# Tuning a nanobody against a glyoxalase family protein

Our target is a glyoxalase/bleomycin resistance/extradiol dioxygenase family protein.

Target sequence: MNIAHVALWTRSLDAQVQFWETVFGGRSNDRYVSKNRPGFKSHFITLDDGPTIELMTLPGLPSAPSHPEFVGWAHIAINVGSKAQVDSMAAQAQASGSLLSAPRMTGDGFYEAVIADPDGNRIELVGA

Starting nanobody, numbered sequentially like the target: EVQLVESGGGLVQAGGSLRLSCVASGIDVKKRFLAWYRQPPGNERDWVATITKLWTLPADSVKGRFTVSRDNAKNTLYLQMNSLEPEDTATYYCWDNETDIWGQGTLVTVSS

Computed backbone of the complex, before any changes:
């Protein structure tokens, strides 16, 4: 078994597609427009390896909860290959104001930083 | 009542610059998810640039030439357009992500 894709809801597919292409070098397919669910649109983002990222929108999506921790899916973690790559991407995110947690060694032995996507979702950047 | 009012459009020569404004009422632009779109004559509406709480994201076609910004004190979203090309000719709209409200648009014409 493997994870085929992970998915997120957004009100702005354009912003999310640009984010994944710019920050992670992802490749997007053409926009899908559903005939069965009016107003549903999506993209799939392909990275070098692992599951694809499904970006989805519907009209009238409510805002996410304001509390940063709640019962449910918390984040995704992306292995970016090395500590140096974590540092480089974290520095870029700091310059743009999207860095939520600076690079550090965790108690369980991972080197990671946390960034926010355009909708404020947490993405962990993990190195070696 | 939420309203977005664009201004600053006009005729400009290729290579020139123009700054568009979008004055908001009924919402606070501070930390808000706002965007610029444009509709070229006879074409579909295209995404231009987005500003969110944490991000500024331009479309590839305008990256390096256009800059989106906001002035919280004036409750205004801006689009600074530099190095304008004839293909930038369009009606430019601002859009609020949360309410799905559009402004009426401002026409930009870029002449050769």
């Amino acid at each position: 078994m493997n994870i085929a894709h992970v998915a997120l809801w957004t009100r702005s597919l354009d912003a999310q597609v640009q984010f994944w292409e710019t920050v992670f070098g992802g490749r997007s397919n053409d926009r899908y427009v559903s005939k069965n669910r009016p107003g549903f649109k999506s993209h799939f983002i392909t990275l070098d390896d692992g599951p694809t990222i499904e970006l989805m929108t519907l009209p009238g999506l409510p805002s996410a909860p304001s509390h940063p921790e709640f019962v449910g899916w918390a984040h995704i973690a992306i292995n970016v290959g090395s500590k140096a790559q974590v540092d480089s991407m974290a520095a870029q995110a700091q310059a743009s104001g999207s860095l939520l947690s600076a690079p550090r060694m965790t108690g369980d032995g991972f080197y990671e930083a946390v960034i926010a996507d355009p909708d404020g979702n947490r993405i962990e950047l993990v190195g070696a | 009542e939420v309203q977005l009012v664009e201004s600053g459009g006009g005729l400009v020569q290729a290579g020139g610059s123009l700054r568009l404004s979008c004055v908001a009422s009924g919402i606070d632009v501070k930390k808000r998810f706002l965007a610029w779109y444009r509709q070229p004559p006879g074409n579909e509406r295209d995404w231009v640039a987005t500003i969110t709480k944490l991000w500024t994201l331009p479309a590839d076609s305008v990256k390096g030439r256009f800059t989106v910004s906001r002035d919280n004190a004036k409750n205004t979203l801006y689009l600074q357009m530099n190095s304008l090309e004839p293909e930038d000719t369009a009606t430019y709209y601002c859009w609020d992500n949360e309410t799905d409200i559009w402004g009426q648009g401002t026409l930009v014409t870029v002449s050769s």

None of these binders has been made or tested; every structure and binding effect is a prediction.

## Step 1: T50V

Once T50V is made, the predicted interaction is severely undermined. The binder's Thr50, in CDR2, rests against the target's helical Ala15, but with valine the model cannot place the binder reliably. The two side chains are similar in shape, so the hydroxyl may matter, though the contacts don't show how.

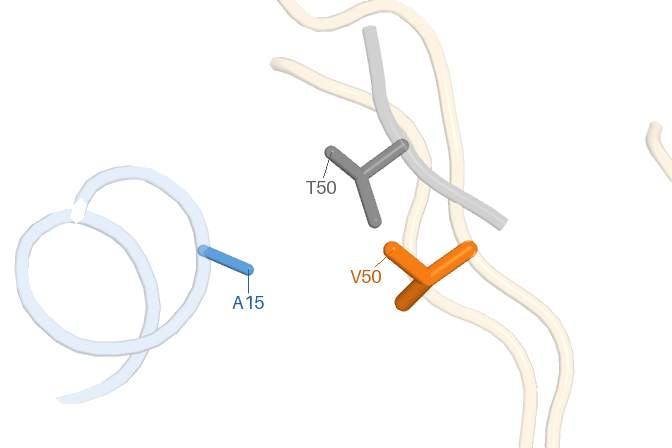
T50V beside the target's Ala15, with the old side chain gray, the new one orange and target residues blue. Here and below, any dashes link polar atoms that lie close in one sampled model; the text goes by what most predictions agree on, which may be fewer bonds.

## Step 2: N97H

As a result of N97H, predicted affinity decreases sharply. Asn97, in CDR3, lies against Arg11 in a target loop. Histidine yields no dependable complex, perhaps because its ring fits poorly where a small amide sits.

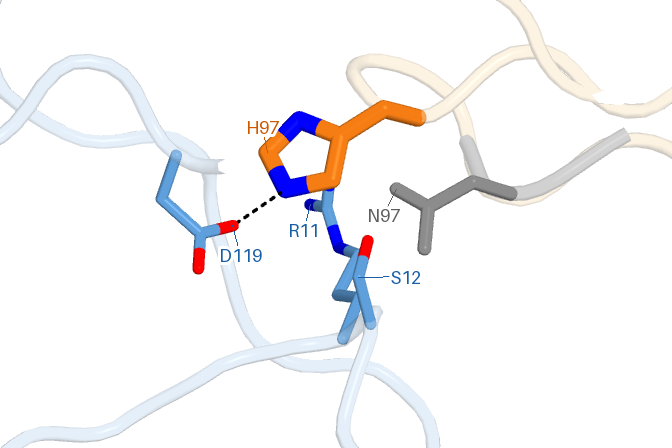
N97H with the target's Arg11, Ser12 and Asp119.

## Step 3: W55N

In silico, the W55N variant's affinity falls far below the working design's. Trp55, in CDR2, touches the target's Phe19, Val23, Ser98 and Ala116 through Pro118, and hydrogen-bonds to the backbone of Ala116 and Asp117. Asparagine gives no trustworthy binding mode, presumably because it cannot cover that largely nonpolar surface.

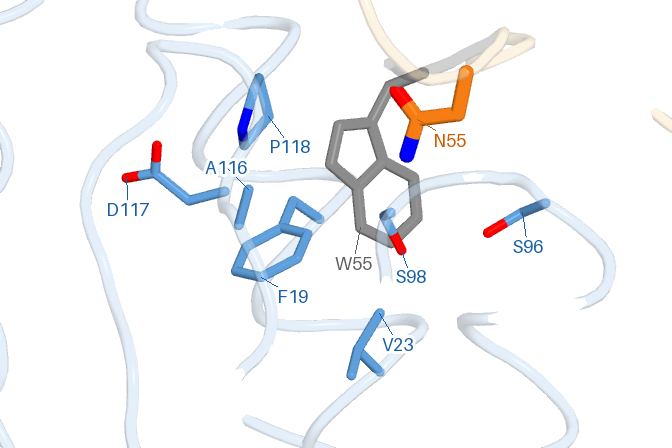
W55N, overlaid on the working design's pose, with target residues including Phe19, Val23 and Pro118.

## Step 4: L54I

With L54I, the predicted interaction is roughly preserved. At this CDR2 position, both leucine and isoleucine lean on the target's loop residue Ser98, so moving the branch seems to change little. We keep leucine.

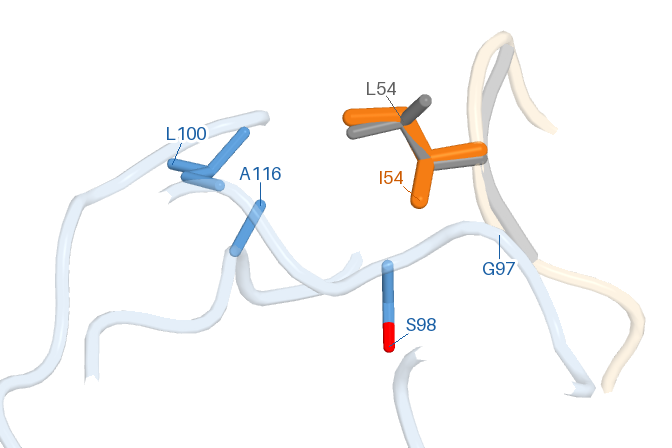
L54I with the target's Gly97, Ser98, Leu100 and Ala116.

## Step 5: A59H

A59H brings a steep decrease in predicted affinity. Ala59, in CDR2, only grazes the target's Gln18, and with histidine the docking becomes uncertain. A light contact may still leave little room for a ring.

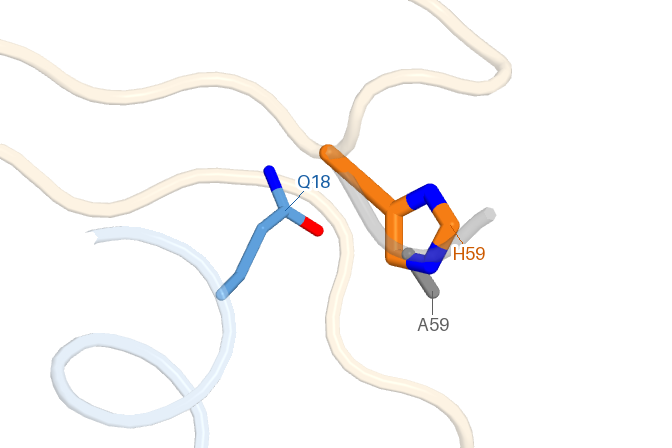
A59H beside the target's Gln18.

## Step 6: L57W

The L57W variant's computed affinity declines drastically. Leu57, in CDR2, nestles among the target's helical Ala15, Gln18 and Phe19 and its loop residue Pro118. Tryptophan produces no convincing complex, and is probably too bulky for that space.

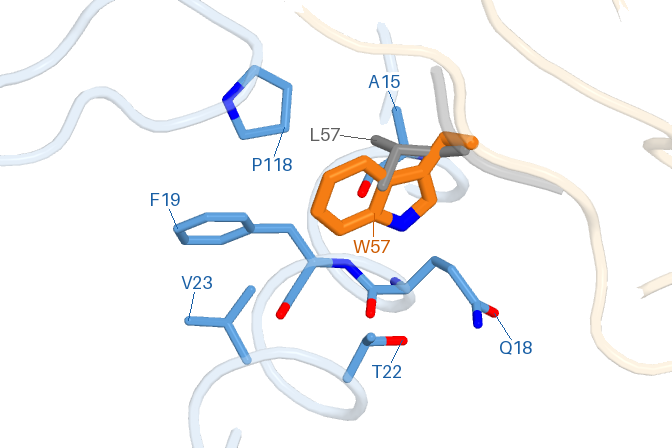
L57W, overlaid on the working design's pose, with target residues including Ala15, Gln18, Phe19 and Pro118.

## Step 7: L54T

Once L54T is made, the predicted interaction is greatly strengthened. Leucine touches the target's Ser98; threonine keeps that contact and adds Gly97. Isoleucine's branching alone does not help, so a more polar side chain may suit this loop. This becomes our working design.

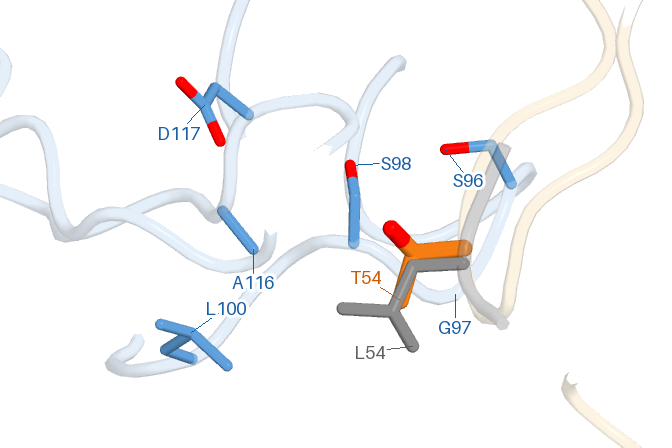
L54T with target residues including Ser96, Gly97 and Ser98.

## Step 8: W55I

As a result of W55I, predicted affinity plummets. Trp55 here contacts the target's Phe19, Val23, Ser98 and Pro118, and hydrogen-bonds to the backbone of Ala116. Isoleucine, like asparagine, leaves the binder's placement unresolved. The site seems to want the indole's combination of a broad face and a hydrogen-bond donor.

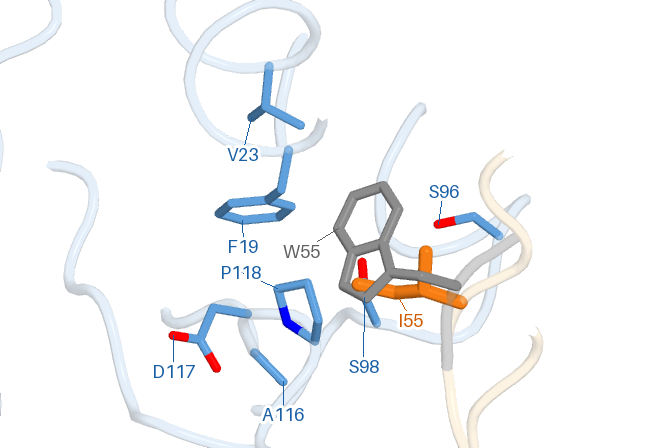
W55I with target residues including Phe19, Val23, Ala116 and Pro118.

## Step 9: E98A

In silico, the E98A variant's affinity drops well below the working design's, by a wide margin. Glu98, in CDR3, brushes the target's Arg11 and Ser63. Alanine brushes only Arg11, while the binder's Pro58 gains a backbone hydrogen bond to the target's Gln18. Lost charge attraction to Arg11 could contribute, but such faint contacts hardly explain so large an effect.

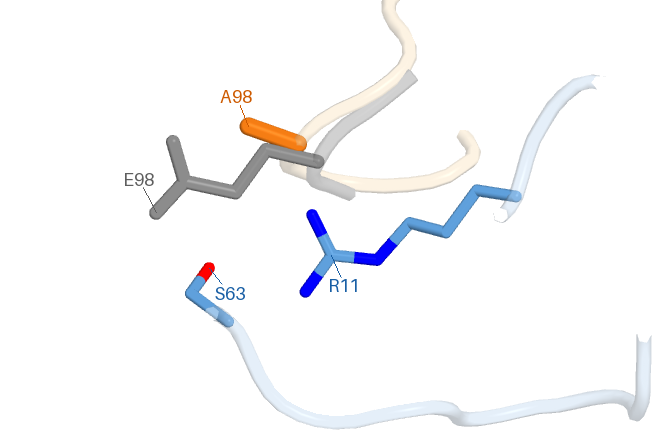
E98A with the target's Arg11 and Ser63.

## Step 10: F33W

With F33W, the modelled interaction is badly undermined. Phe33, in CDR1, fits against the target's Ser12, Ala15 and Pro118. Tryptophan gives no reliable arrangement of the complex, suggesting that a double ring is too large.

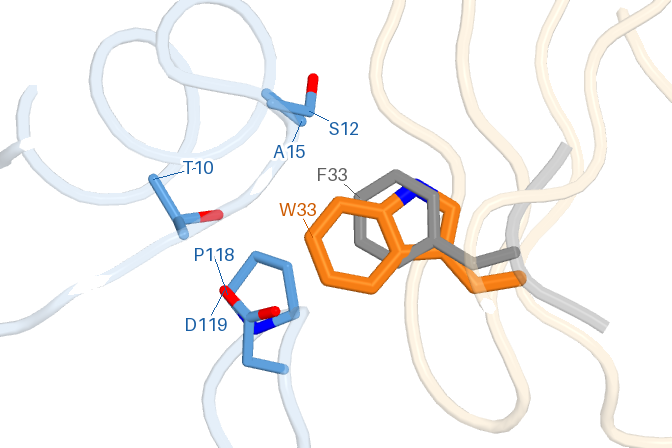
F33W with target residues including Ser12, Ala15 and Pro118.

## Step 11: T52P

T52P causes a large decrease in predicted affinity. Thr52, in CDR2, sits against the target's Pro118, whereas the proline variant cannot be docked with confidence. Proline removes the hydroxyl and constrains the backbone, and either could disturb the loop.

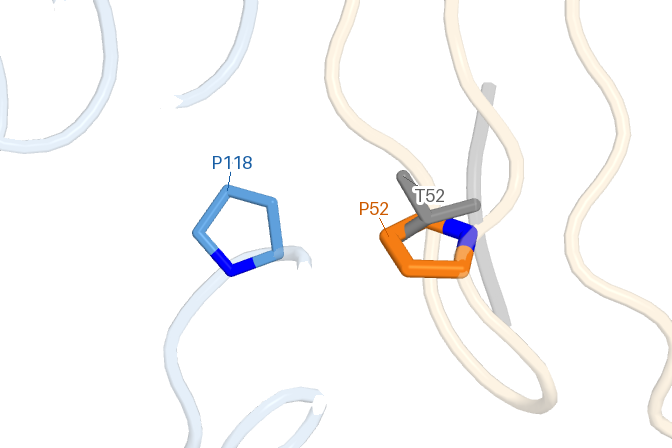
T52P beside the target's Pro118.

## Step 12: N97R

The N97R variant's computed affinity declines steeply. In the working design, Asn97 both touches and hydrogen-bonds to the target's Arg11. The variant has no credible pose, plausibly because it brings a long, positive side chain up to another.

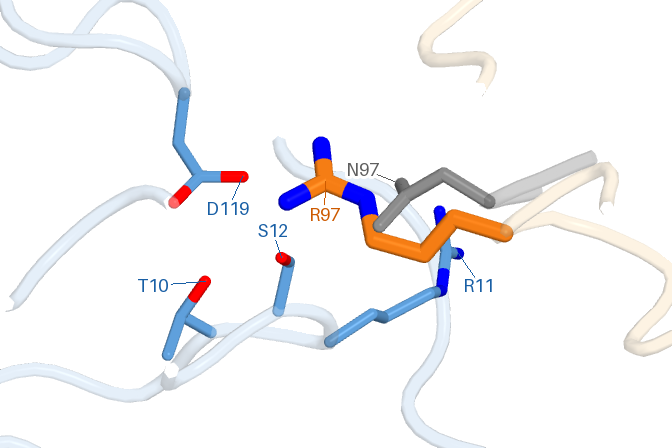
N97R, overlaid on the working design's pose, with target residues including Arg11 and Asp119.

## Step 13: T56I

Once T56I is made, the predicted interaction is strengthened. At this CDR2 position, neither threonine nor isoleucine makes lasting contact with the target, so the contacts offer no explanation. An effect on the loop's shape is possible. We carry Ile56 forward alongside Thr54.

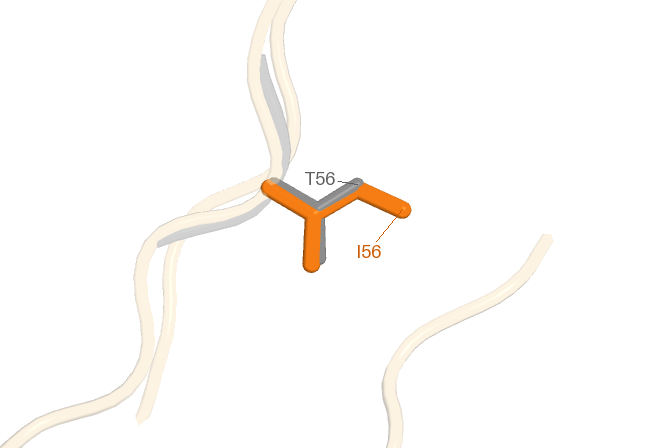
T56I, with no target residue near enough to draw.

## Step 14: N97D

As a result of N97D, predicted affinity decreases heavily. Aspartate keeps asparagine's contact with the target's Arg11 and adds a salt bridge to it, but also lies near the target's negative Asp119. The binder's Trp47 gains contact with the target's Ala15 while Phe33 loses it, and the binder's Tyr37 loses its hydrogen bond to the target's Asp14. Taken with histidine and arginine, this suggests a site that prefers a small, neutral side chain.

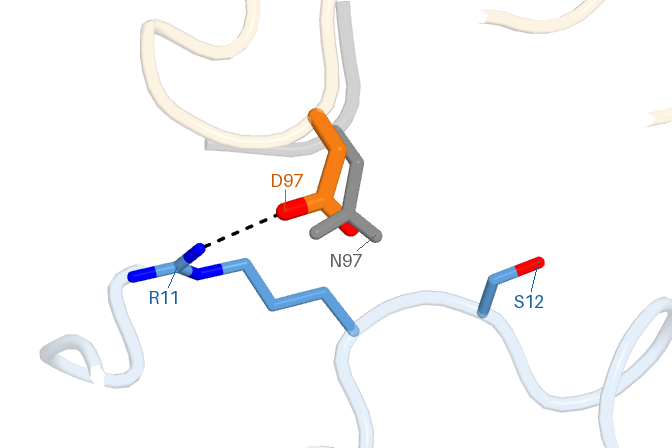
N97D with the target's Arg11 and Ser12.

## Step 15: F33N

In silico, the F33N variant's affinity declines relative to the working design. Asparagine trades the ring's contacts with the target's Ser12, Ala15 and Pro118 for a hydrogen bond to the backbone of Pro118. Elsewhere in the binder, Asn97 gains hydrogen bonds to the target's Arg11 and Ser12, Trp47 reaches Ala15, and Trp95 loses Ser12. The new bonds apparently do not make up for the lost packing.

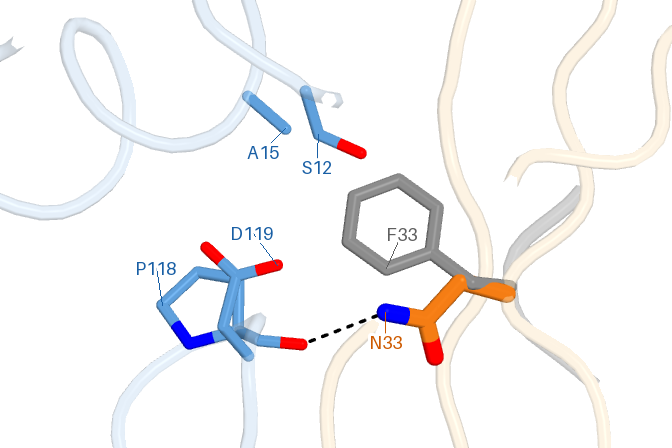
F33N with the target's Ser12, Ala15, Pro118 and Asp119.

## Step 16: T52I

With T52I, the predicted interaction is deeply undermined. Threonine contacts the target's Pro118, while isoleucine leaves the binding mode in doubt. Both isoleucine and proline lack the hydroxyl, so a small polar side chain may be needed here.

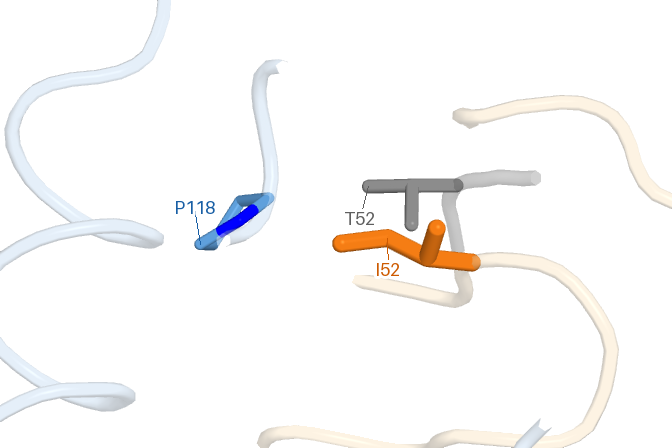
T52I beside the target's Pro118.

## Step 17: T54Y

As a result of T54Y, predicted affinity increases. Threonine touches the target's Gly97 and Ser98. Tyrosine gives up Gly97, keeps Ser98 and reaches the strand residues Ala116 and Gly120, while its backbone hydrogen-bonds to the target's Ser96. Nearby, the binder's Thr52 gains a hydrogen bond to the backbone of the target's Pro118, and Trp55 adds contacts with Ser96 and Asp117. The ring probably offers more reach while retaining some of threonine's polarity. Tyr54 joins Ile56 in the working design.

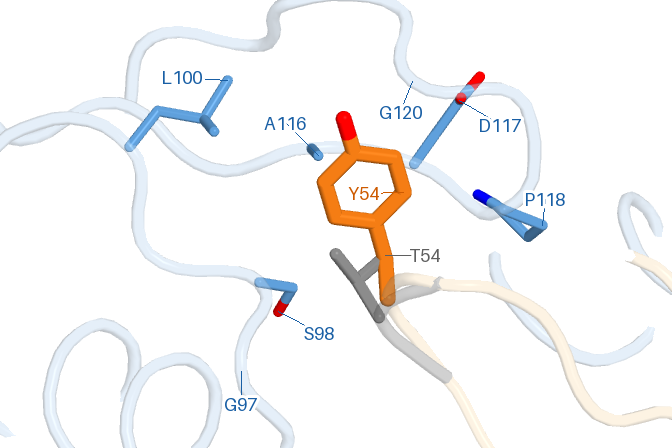
T54Y with target residues including Ser98, Ala116 and Gly120.

## Step 18: F33H

The F33H variant's computed affinity is about on par with the working design's. Phenylalanine contacts the target's Ser12, Ala15, Pro118 and Asp119; histidine instead hydrogen-bonds to Ser12, as the binder's Asn97 now does too. The binder's Trp47 gains the target's Ala15, and Trp95 switches from Ser12 to Arg11. However, the binder's Tyr37 and Pro58 lose their hydrogen bonds to the target's Asp14 and Gln18, respectively. These changes seem to balance, and we keep phenylalanine.

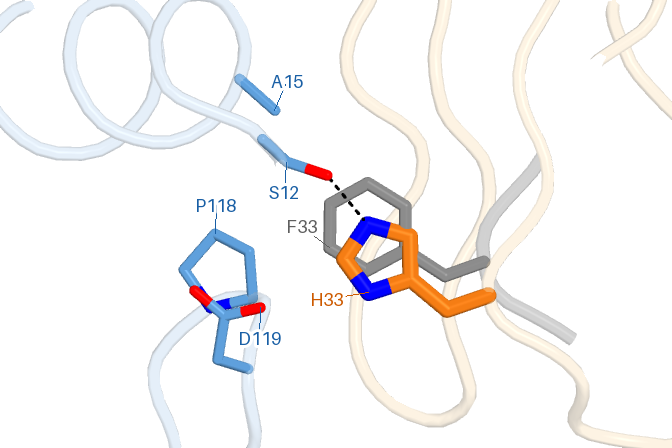
F33H with the target's Ser12, Ala15, Pro118 and Asp119.

## What this target wants

Our best design carries L54Y, reached by way of threonine, and T56I. Its interface is modelled with confidence, and it is predicted to bind far better than the starting nanobody.

Final sequence: EVQLVESGGGLVQAGGSLRLSCVASGIDVKKRFLAWYRQPPGNERDWVATITKYWILPADSVKGRFTVSRDNAKNTLYLQMNSLEPEDTATYYCWDNETDIWGQGTLVTVSS

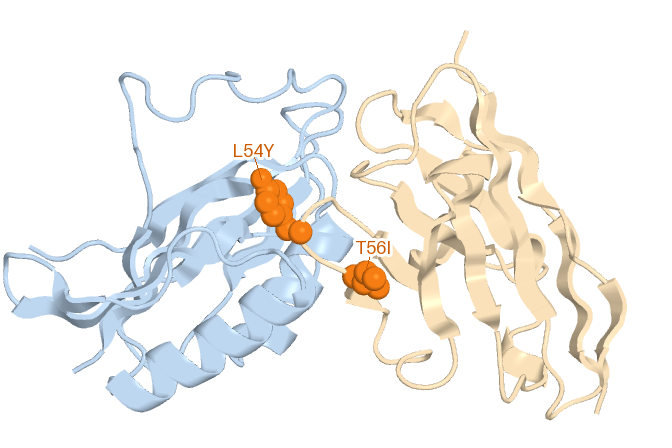
The final complex, with the target pale blue, the binder pale orange and the side chains that differ from the start as orange spheres.

The predictions favor an interface centered on CDR2. They call for tryptophan at 55, spanning the target's Phe19, Val23 and Pro118, and the moderate bulk of leucine at 57. Small, hydroxyl-bearing threonines suit 50 and 52. At 54, side chains with a hydroxyl do better than aliphatic ones, with tyrosine best. Isoleucine is preferred to threonine at 56, for reasons the contacts don't reveal.

Around the target's Arg11 and Ser12, the predictions favor a single ring at binder position 33, either phenylalanine or histidine, along with neutral asparagine at 97 and glutamate at 98. The framework's Tyr37, Trp47 and Asp60 meet the target's Asp14 and Gln18, though they are never varied here.

The substitutions to avoid, on these predictions, add bulk at 33, 57 or 59, shrink 55, remove the hydroxyl at 50 or 52, or put a ring or a charge at 97. A new salt bridge or hydrogen bond is worth judging by what the rest of the interface loses along with it.